The target is a DUF3846 domain-containing protein from Faecalibacterium.

Target sequence: MERYVIVIPADEEQKARLVRCDDGDTCKLETLQELVGGCIETAESCLAANWAREDVDSIQLIVNEEGLLQELPFNERATDLYQYRYMSGIVGTAVLMAAREDELIGFAKPVCETICGEWDLALEEAGEECRCQTFSPD

Starting minibinder sequence: MRAALEEIIEMLRELFGLEGEEAERAFNEFAEALREHGLDPEDEELEEKRIELLIAKGFIPEGIDPERQRAIYEQMKENFVKRLRRALAR

In silico complex, binder last:
């Protein structure tokens, strides 16, 4: 089964996007580090585990562990998904994943689409892995 | 209006999952300030107690420049007020 993670940029002019897992059910550590721009840490999401539509322990936001120190911009969309959203917030790019046992794993693509739709995350069109689509330099 | 505020305070207590004497004390002081002053973003005592709670919970790292720490807090304050007003309005 192909799995994806949901990448939520802090810049609201950029749409959320699905990134295909590159290490079985999960992403390589260096992939996650590149997505968030540094070493990673997890933050508890407000989504109940059953949003994953499979047996997982929780749903997590993966963020830059030094995001506040690096002065990364506030991420309102990711903060909407954050357990402690009423008292704190998420900065920088966030990556939404599930946690199962001691592993971070991606979601099935329909699960990603459901989450994005229900949480008003405008999703970038699929096709980033396929270069046969029209590339617009404008 | 006090009944709605007490519902919000209880929601926040449940969301934080208070762990330890210091965090409980900080939360209780914040809750008392919220009861006394309401949700007023210009109220200095509420602001002070919110900052103390955020630090006690580890949401604001202590090792950064104080001016930058304050800027991060101001952004969090705007988000906090916005979200609580939505919750109170339902």
């Amino acid at each position: 089964m192909e799995r994806y993670v949901i990448v939520i940029p802090a810049d609201e002019e950029q749409k959320a996007r699905l990134v295909r897992c590159d290490d079985g059910d999960t992403c390589k550590l260096e992939t996650l580090q590149e997505l968030v721009g540094g070493c990673i840490e997890t933050a508890e999401s407000c989504l109940a585990a059953n949003w994953a539509r499979e047996d997982v322990d929780s749903i997590q936001l993966i963020v830059n562990e030094e995001g506040l120190l690096q002065e990364l911009p506030f991420n309102e969309r990711a903060t909407d998904l954050y357990q402690y959203r009423y008292m704190s917030g998420i900065v920088g790019t966030a990556v939404l994943m599930a946690a199962r046992e001691d592993e971070l794993i991606g979601f099935a693509k329909p699960v990603c689409e459901t989450i994005c739709g229900e949480w008003d995350l405008a999703l970038e069109e699929a096709g980033e892995e396929c270069r046969c689509q029209t590339f617009s330099p404008d | 209006m006090r009944a709605a505020l007490e519902e919000i305070i209880e929601m926040l207590r449940e969301l934080f999952g208070l762990e330890g004497e210091e965090a409980e004390r900080a939360f209780n002081e914040f809750a008392e300030a919220l009861r006394e002053h309401g949700l007023d973003p210009e109220d200095e005592e509420l602001e002070e107690k919110r900052i103390e709670l955020l630090i006690a919970k580890g949401f604001i790292p202590e090792g950064i420049d104080p001016e930058r720490q304050r800027a991060i807090y101001e952004q969090m304050k705007e988000n906090f007020v916005k979200r609580l007003r939505r919750a109170l309005a339902r």

Every structure and outcome here reflects a computer model's reading of the interface rather than a laboratory measurement.

What happens when the binder takes on p.Glu74Asp + p.Met76Gln + p.Asn79Tyr, all in helix 4? Glu74 has no lasting target contact, Met76 rests against target Leu68 and Ser88, and Asn79 touches target Phe74 and hydrogen-bonds to the backbone of target Arg85.

This step is predicted to stabilize the complex greatly, and the result becomes the parent sequence, on which further changes are made. Gln76 touches target Phe74 and hydrogen-bonds to target Ser88 and the Gly89 backbone. Tyr79 lies against target Phe74, Glu76 and Thr79 and hydrogen-bonds to target Asp80. Combining packing with polar bonds probably helps, though no change can be credited alone.

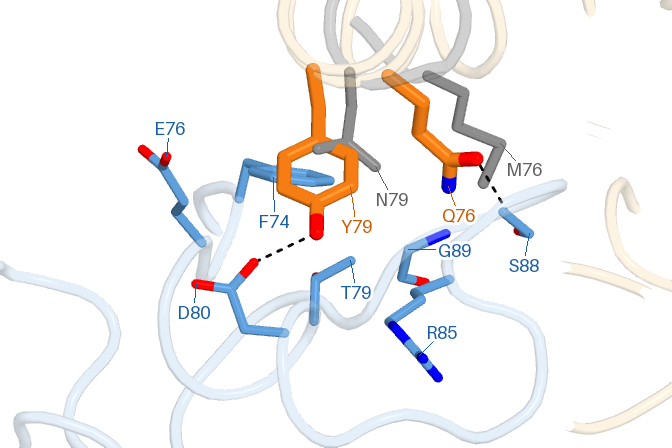
Binder changes p.Asn79Tyr + p.Met76Gln are shown with old side chains gray, new ones orange, and target residues, including Phe74, Asp80, Ser88 and Gly89, blue. Dashes in these pictures mark polar contacts in a single prediction; the description keeps to bonds found in a majority of the models.

How does p.Ala23Gln + p.Arg83Glu fare? Binder Ala23, in helix 2, grazes target Tyr86. Binder Arg83, in helix 4, packs against and hydrogen-bonds to that tyrosine, forms a salt bridge with target Asp80, and sits near the positive target Arg85.

The pair is predicted to improve binding and joins the parent sequence. Both new residues pack against target Tyr86. The longer reach of Gln23, or relief of repulsion from target Arg85, may outweigh trading a salt bridge for a like charge beside target Asp80.

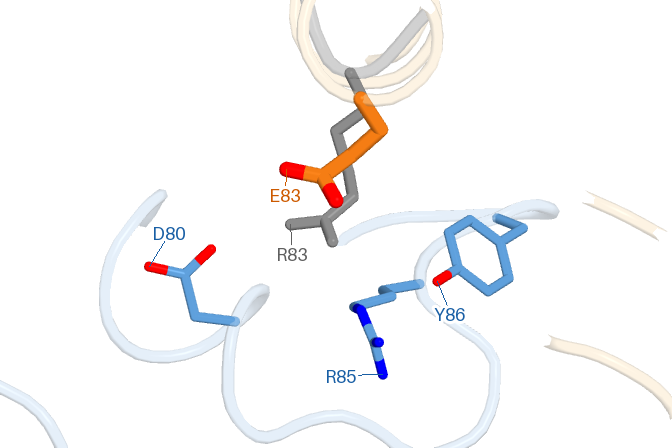
Binder change p.Arg83Glu is shown with target Asp80, Arg85 and Tyr86.

What would you expect of p.Arg13Glu + p.Phe80Arg? Binder Arg13, in helix 1, makes no steady contact, and Phe80, in helix 4, only brushes target Tyr86.

The changes are predicted to stabilize the complex, and both are kept. Neither new side chain holds the target, but binder Arg68 gains a salt bridge with target Glu71. The benefit may be indirect, since contacts at the changed positions do not explain it.

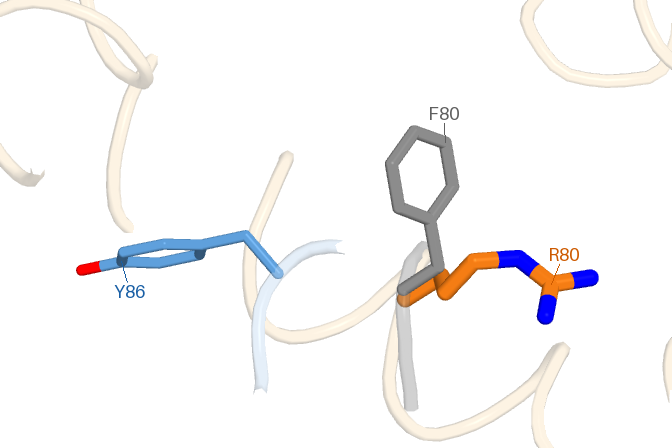
Binder change p.Phe80Arg appears beside target Tyr86.

And what of p.Glu44Pro + p.Ile55Val, in binder helix 3, where neither original residue keeps contact with the target?

Predicted binding is essentially unchanged, so the parent sequence stands. The replacements do not engage the target either, which probably accounts for the tolerance.

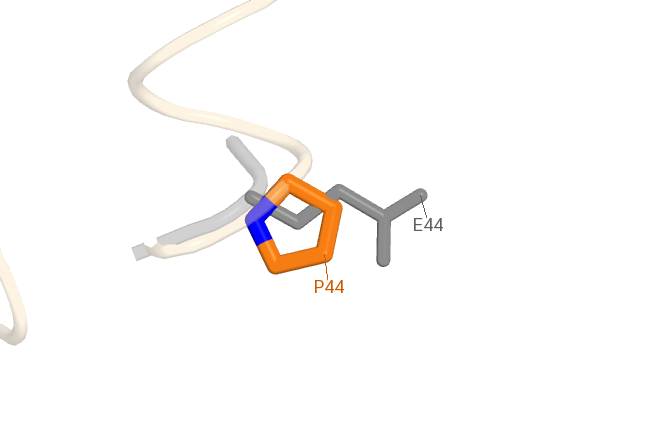
Binder change p.Glu44Pro is shown with no target residue near enough to draw.

Where does p.Phe16His + p.Phe27Leu lead? Binder Phe16, in helix 1, sits against target Tyr84 and Met87, while Phe27, in helix 2, meets target Tyr86.

This step is predicted to impair binding severely and is dropped. The binder shifts: His16 now hydrogen-bonds to target Glu44 and the Ser45 backbone, and Leu27 scarcely reaches target Tyr86. The two phenyl rings may help seat the binder on this loop in a way that a polar ring and a smaller side chain cannot.

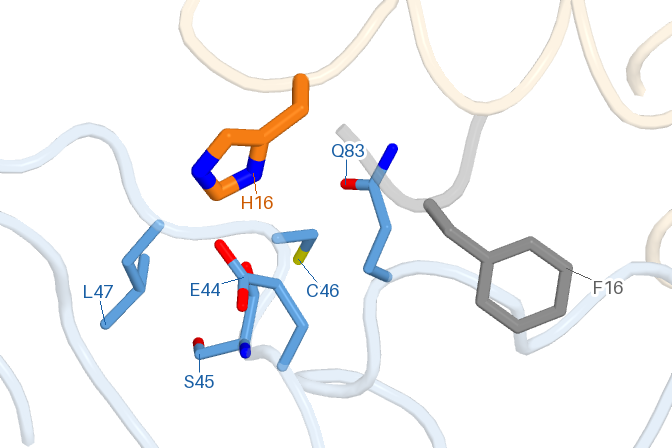
Binder change p.Phe16His is shown near target Glu44, Ser45, Cys46 and Gln83, with the old binder laid onto the new pose.

What follows from p.Ile8Ala + p.Glu42Gly + p.Gly63Gln? Binder Ile8 is in helix 1, the other two are in loops, and none steadily touches the target.

Together they are predicted to destabilize the complex, and they are set aside. The new residues also lack steady contacts, while binder Gln76 loses its packing against target Ser88. The contacts say little about why, though altered internal packing or loop flexibility is possible.

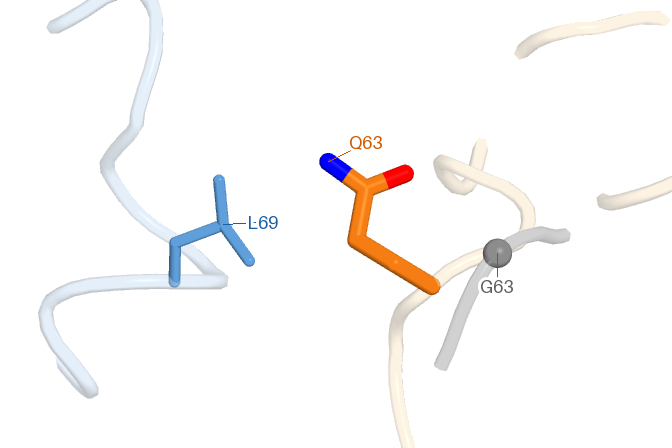
Binder change p.Gly63Gln is drawn with target Leu69.

How does the complex respond to p.Gln23Val + p.Gln75His + p.Lys82Leu? Binder Gln23 hydrogen-bonds to the backbone of target Gln83 and touches target Tyr86. In helix 4, Gln75 hydrogen-bonds to the backbone of target Leu72 and touches target Phe74, while Lys82 forms a salt bridge with target Glu76.

The complex is predicted to be greatly destabilized, and the parent sequence stays. The binder cannot be placed reliably, so its new contacts are unknown. Valine and leucine side chains cannot supply the former hydrogen bond and salt bridge, which may contribute.

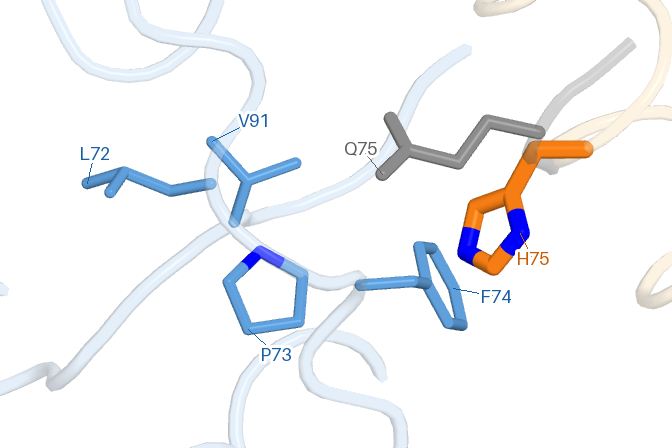
Binder change p.Gln75His is shown near target Leu72, Pro73, Phe74 and Val91, with the variant laid onto the earlier pose.

What about p.Gln23Leu + p.Phe59Ile? Binder Gln23 again starts out contacting target Gln83 and Tyr86, and Phe59, in a loop, leans on target Tyr84 and Ser88.

Binding is predicted to be sharply impaired, so neither change is kept. Leu23 still meets target Tyr86 but lacks the hydrogen bond, and Ile59 only skims the target. Binder Phe16 also loses target Tyr84. Both the missing amide and the missing ring could loosen the fit.

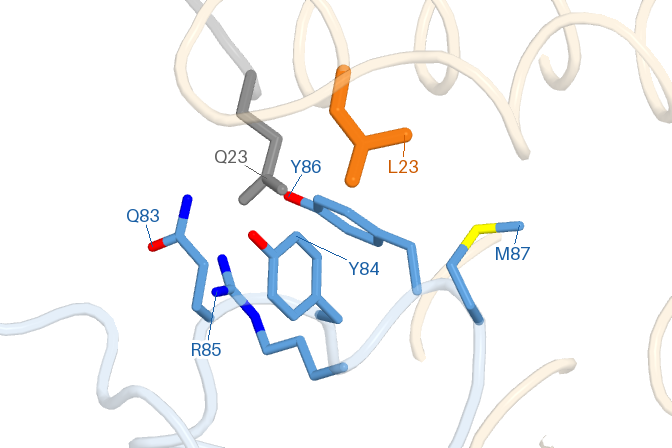
Binder change p.Gln23Leu appears with target Gln83 through Met87.

What does p.Gln23Asn + p.Asp74Glu do? It shortens the binder amide that reaches target Gln83 and Tyr86, and restores the starting residue at position 74, where aspartate has no steady contact.

The step is predicted to destabilize the complex greatly and is discarded. Asn23 merely grazes target Tyr86 and Met87, and binder positions 18 and 23 both lose their hydrogen bonds to target Gln83. Since Glu74 still makes no steady contact, the likelier cause is that asparagine is too short.

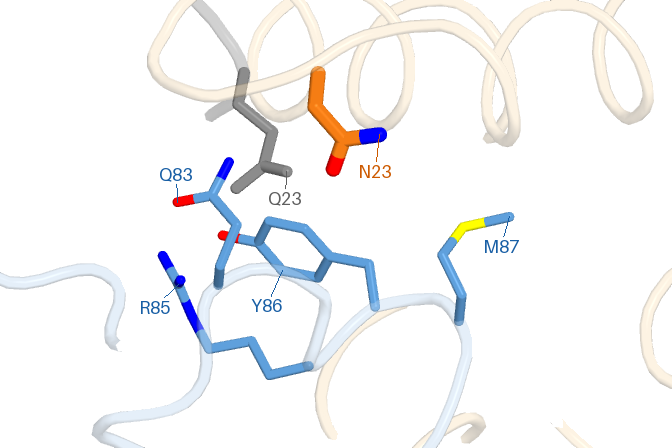
Binder change p.Gln23Asn is shown with target Gln83, Arg85, Tyr86 and Met87.

How would you judge p.Gln75Arg + p.Lys82Arg? Binder Gln75 contacts target Leu72 and Phe74, and Lys82 pairs with target Glu76.

These changes are predicted to impair binding severely and go no further. Arg82 keeps the salt bridge. Arg75 hydrogen-bonds to the backbone of target Glu71 and Leu72 but leaves target Phe74, and binder Arg68 loses its bridge to target Glu71. Perhaps Arg75 competes with that like-charged neighbour, so that an added hydrogen bond costs more than it brings.

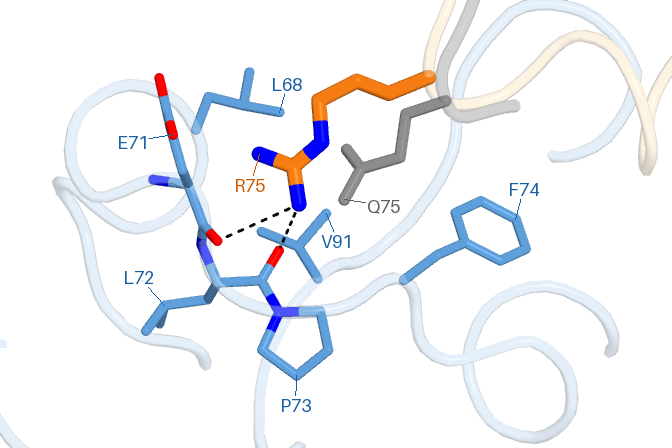
Binder change p.Gln75Arg is drawn among target residues including Glu71, Leu72 and Phe74.

What comes of p.Gln75Leu + p.Gln76His + p.Glu83Asp? Both binder glutamines touch target Phe74. Gln75 also bonds to the target Leu72 backbone, while Gln76 touches target Ser88 and bonds to the Gly89 backbone. Binder Glu83 lies near target Asp80.

A large destabilization is predicted, leaving the parent sequence in place. Leu75 and Asp83 hardly touch the target, and His76 packs against target Leu68, Phe74 and Ser88. Losing the glutamines' bonds to the target backbone is a plausible cause.

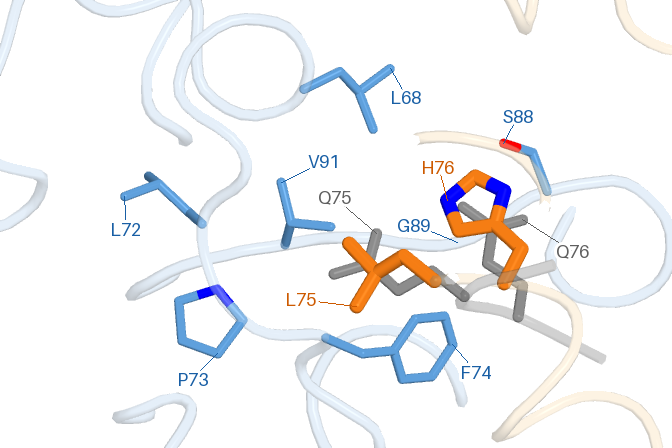
Binder changes p.Gln76His + p.Gln75Leu appear with target residues including Leu72, Phe74, Ser88 and Gly89.

What if the step is p.Gln76Glu + p.Tyr79Arg? Binder Gln76 contacts target Phe74, Ser88 and Gly89. Binder Tyr79 lies against target Phe74, Glu76, Thr79 and Arg85 and hydrogen-bonds to target Asp80.

The pair is predicted to impair binding greatly and is not retained. No trustworthy arrangement of the complex emerges. Glutamate cannot donate a hydrogen bond as glutamine does, and arginine lacks tyrosine's ring, so either could be responsible.

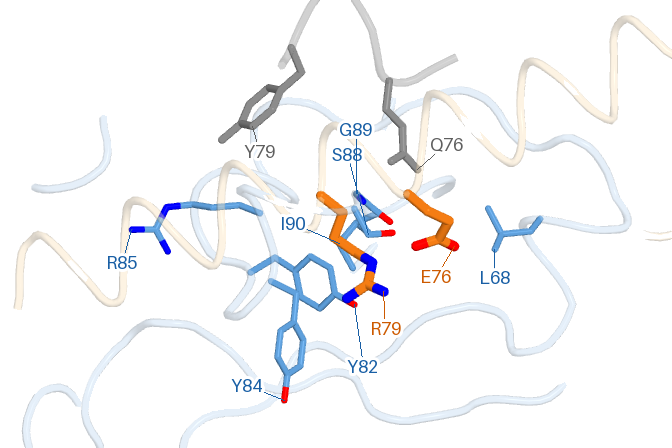
Binder changes p.Tyr79Arg + p.Gln76Glu are laid onto the earlier pose, near target residues including Tyr84, Arg85, Ser88 and Gly89.

Which way does p.Leu54Phe + p.Gln76Asn go? Binder Leu54, in helix 3, touches target Met87, and Gln76 spans target Phe74, Ser88 and Gly89.

It is predicted to destabilize the complex strongly, and the parent sequence holds. Phe54 reaches target Met87 and Ser88, but Asn76 keeps only target Phe74. The shorter amide probably cannot reach the Gly89 backbone, although the bulkier Phe54 may also interfere.

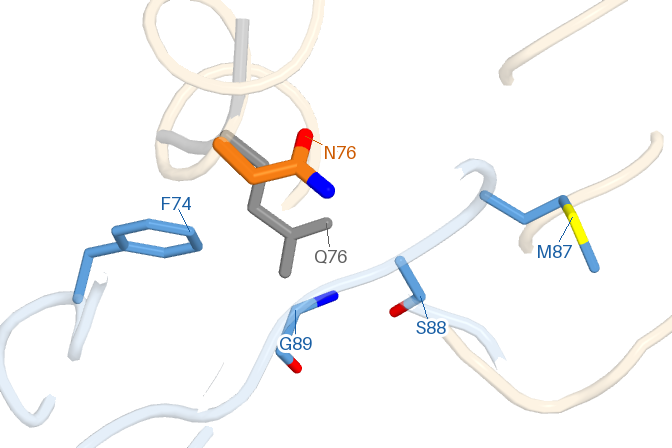
Binder change p.Gln76Asn is shown with target Phe74, Met87, Ser88 and Gly89.

What is the effect of p.Phe16Gln + p.Leu54Ile + p.Gln76Leu? Binder Phe16 and Leu54 both touch target Met87, Phe16 also meets target Tyr84, and Gln76 bonds to the target Gly89 backbone.

Severely impaired binding is the prediction, and the changes are abandoned. The binder's position is too uncertain to assign contacts. Poorer nonpolar packing around target Met87 and the loss of the amide at binder position 76 are both reasonable suspects.

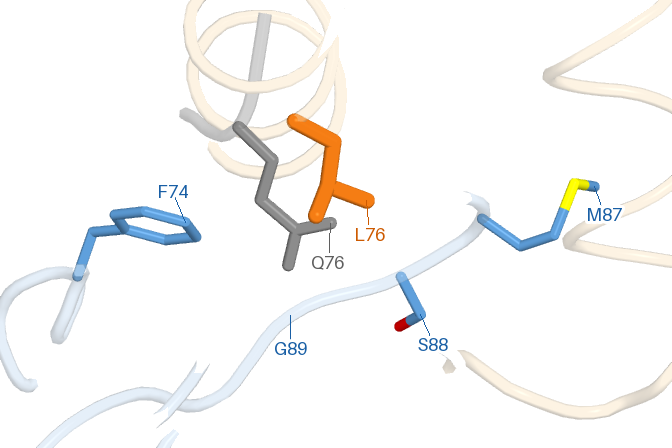
Binder change p.Gln76Leu is drawn with target Phe74, Met87, Ser88 and Gly89.

How does p.Glu24Thr + p.Tyr79Phe compare with the parent sequence? Binder Glu24, in helix 2, brushes target Tyr86, while Tyr79 packs among target Phe74, Glu76, Thr79 and Arg85 and bonds to target Asp80.

The step is predicted to destabilize the complex greatly and is left behind. Thr24 packs against target Tyr86, and Phe79 keeps the ring's packing partners but loses the hydrogen bond. That points to the tyrosine hydroxyl, though the accompanying change prevents a clean test.

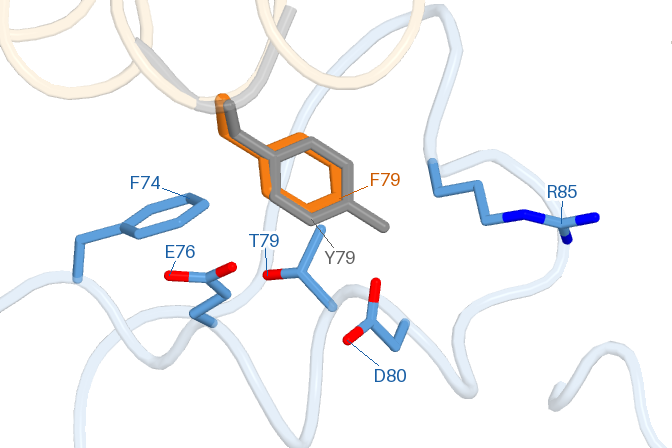
Binder change p.Tyr79Phe appears with target Phe74, Glu76, Thr79, Asp80 and Arg85.

What would you predict for p.Phe16Tyr + p.Glu24Gln + p.Gln76Asn? Binder Phe16 touches target Tyr84 and Met87, Glu24 grazes target Tyr86, and Gln76 contacts target Phe74, Ser88 and Gly89.

The combination is predicted to impair binding severely and is not adopted. Gln24 gains a hydrogen bond to target Tyr86, but Tyr16 keeps only target Met87, and Asn76 only target Phe74. As before, asparagine seems too short, and the lost contact with target Tyr84 may add to the cost.

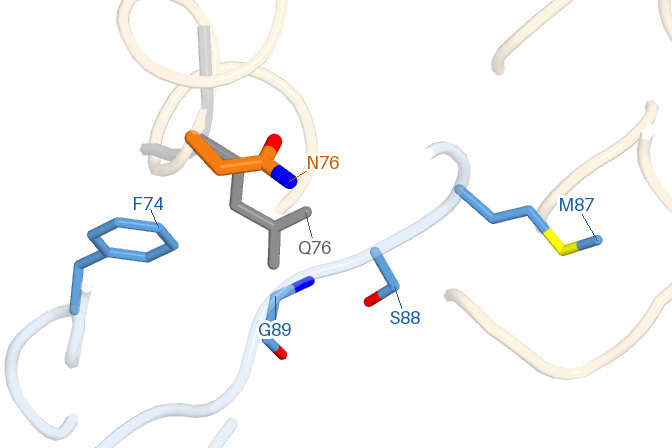
Binder change p.Gln76Asn is shown beside target Phe74, Met87, Ser88 and Gly89.

The best design overall comes from the first three steps and carries p.Arg13Glu + p.Ala23Gln + p.Glu74Asp + p.Met76Gln + p.Asn79Tyr + p.Phe80Arg + p.Arg83Glu. Together these are predicted to improve binding greatly over the start, with a confidently modelled interface.

Final sequence: MRAALEEIIEMLEELFGLEGEEQERAFNEFAEALREHGLDPEDEELEEKRIELLIAKGFIPEGIDPERQRAIYDQQKEYRVKELRRALAR

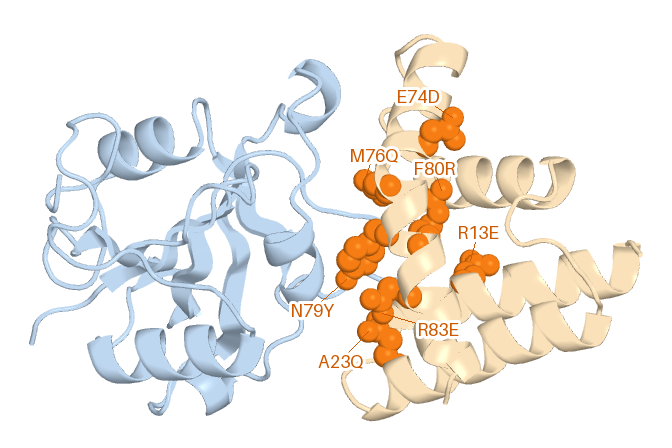
The whole final complex is shown with the target pale blue, the binder pale orange, and side chains that differ from the start as orange spheres.

So what does this target want from a binder? The predictions favor side chains that pack and hydrogen-bond at once. These are tyrosine at binder position 79, bonding to target Asp80, and glutamines at 23, 75 and 76, reaching the target backbone at Gln83, Leu72 and Gly89 respectively. They also favor nonpolar cover for target Tyr84, Tyr86 and Met87, supplied by binder Leu15, Phe16, Phe27, Leu54 and Phe59. Binder Arg68 and Lys82 add positive partners for target Glu71 and Glu76.

Because every step bundles changes, these preferences remain inferences. Still, the predictions argue against shortening or replacing those glutamines, removing the Tyr79 hydroxyl, or exchanging the phenylalanines that pack against the target, even when the substitution looks conservative.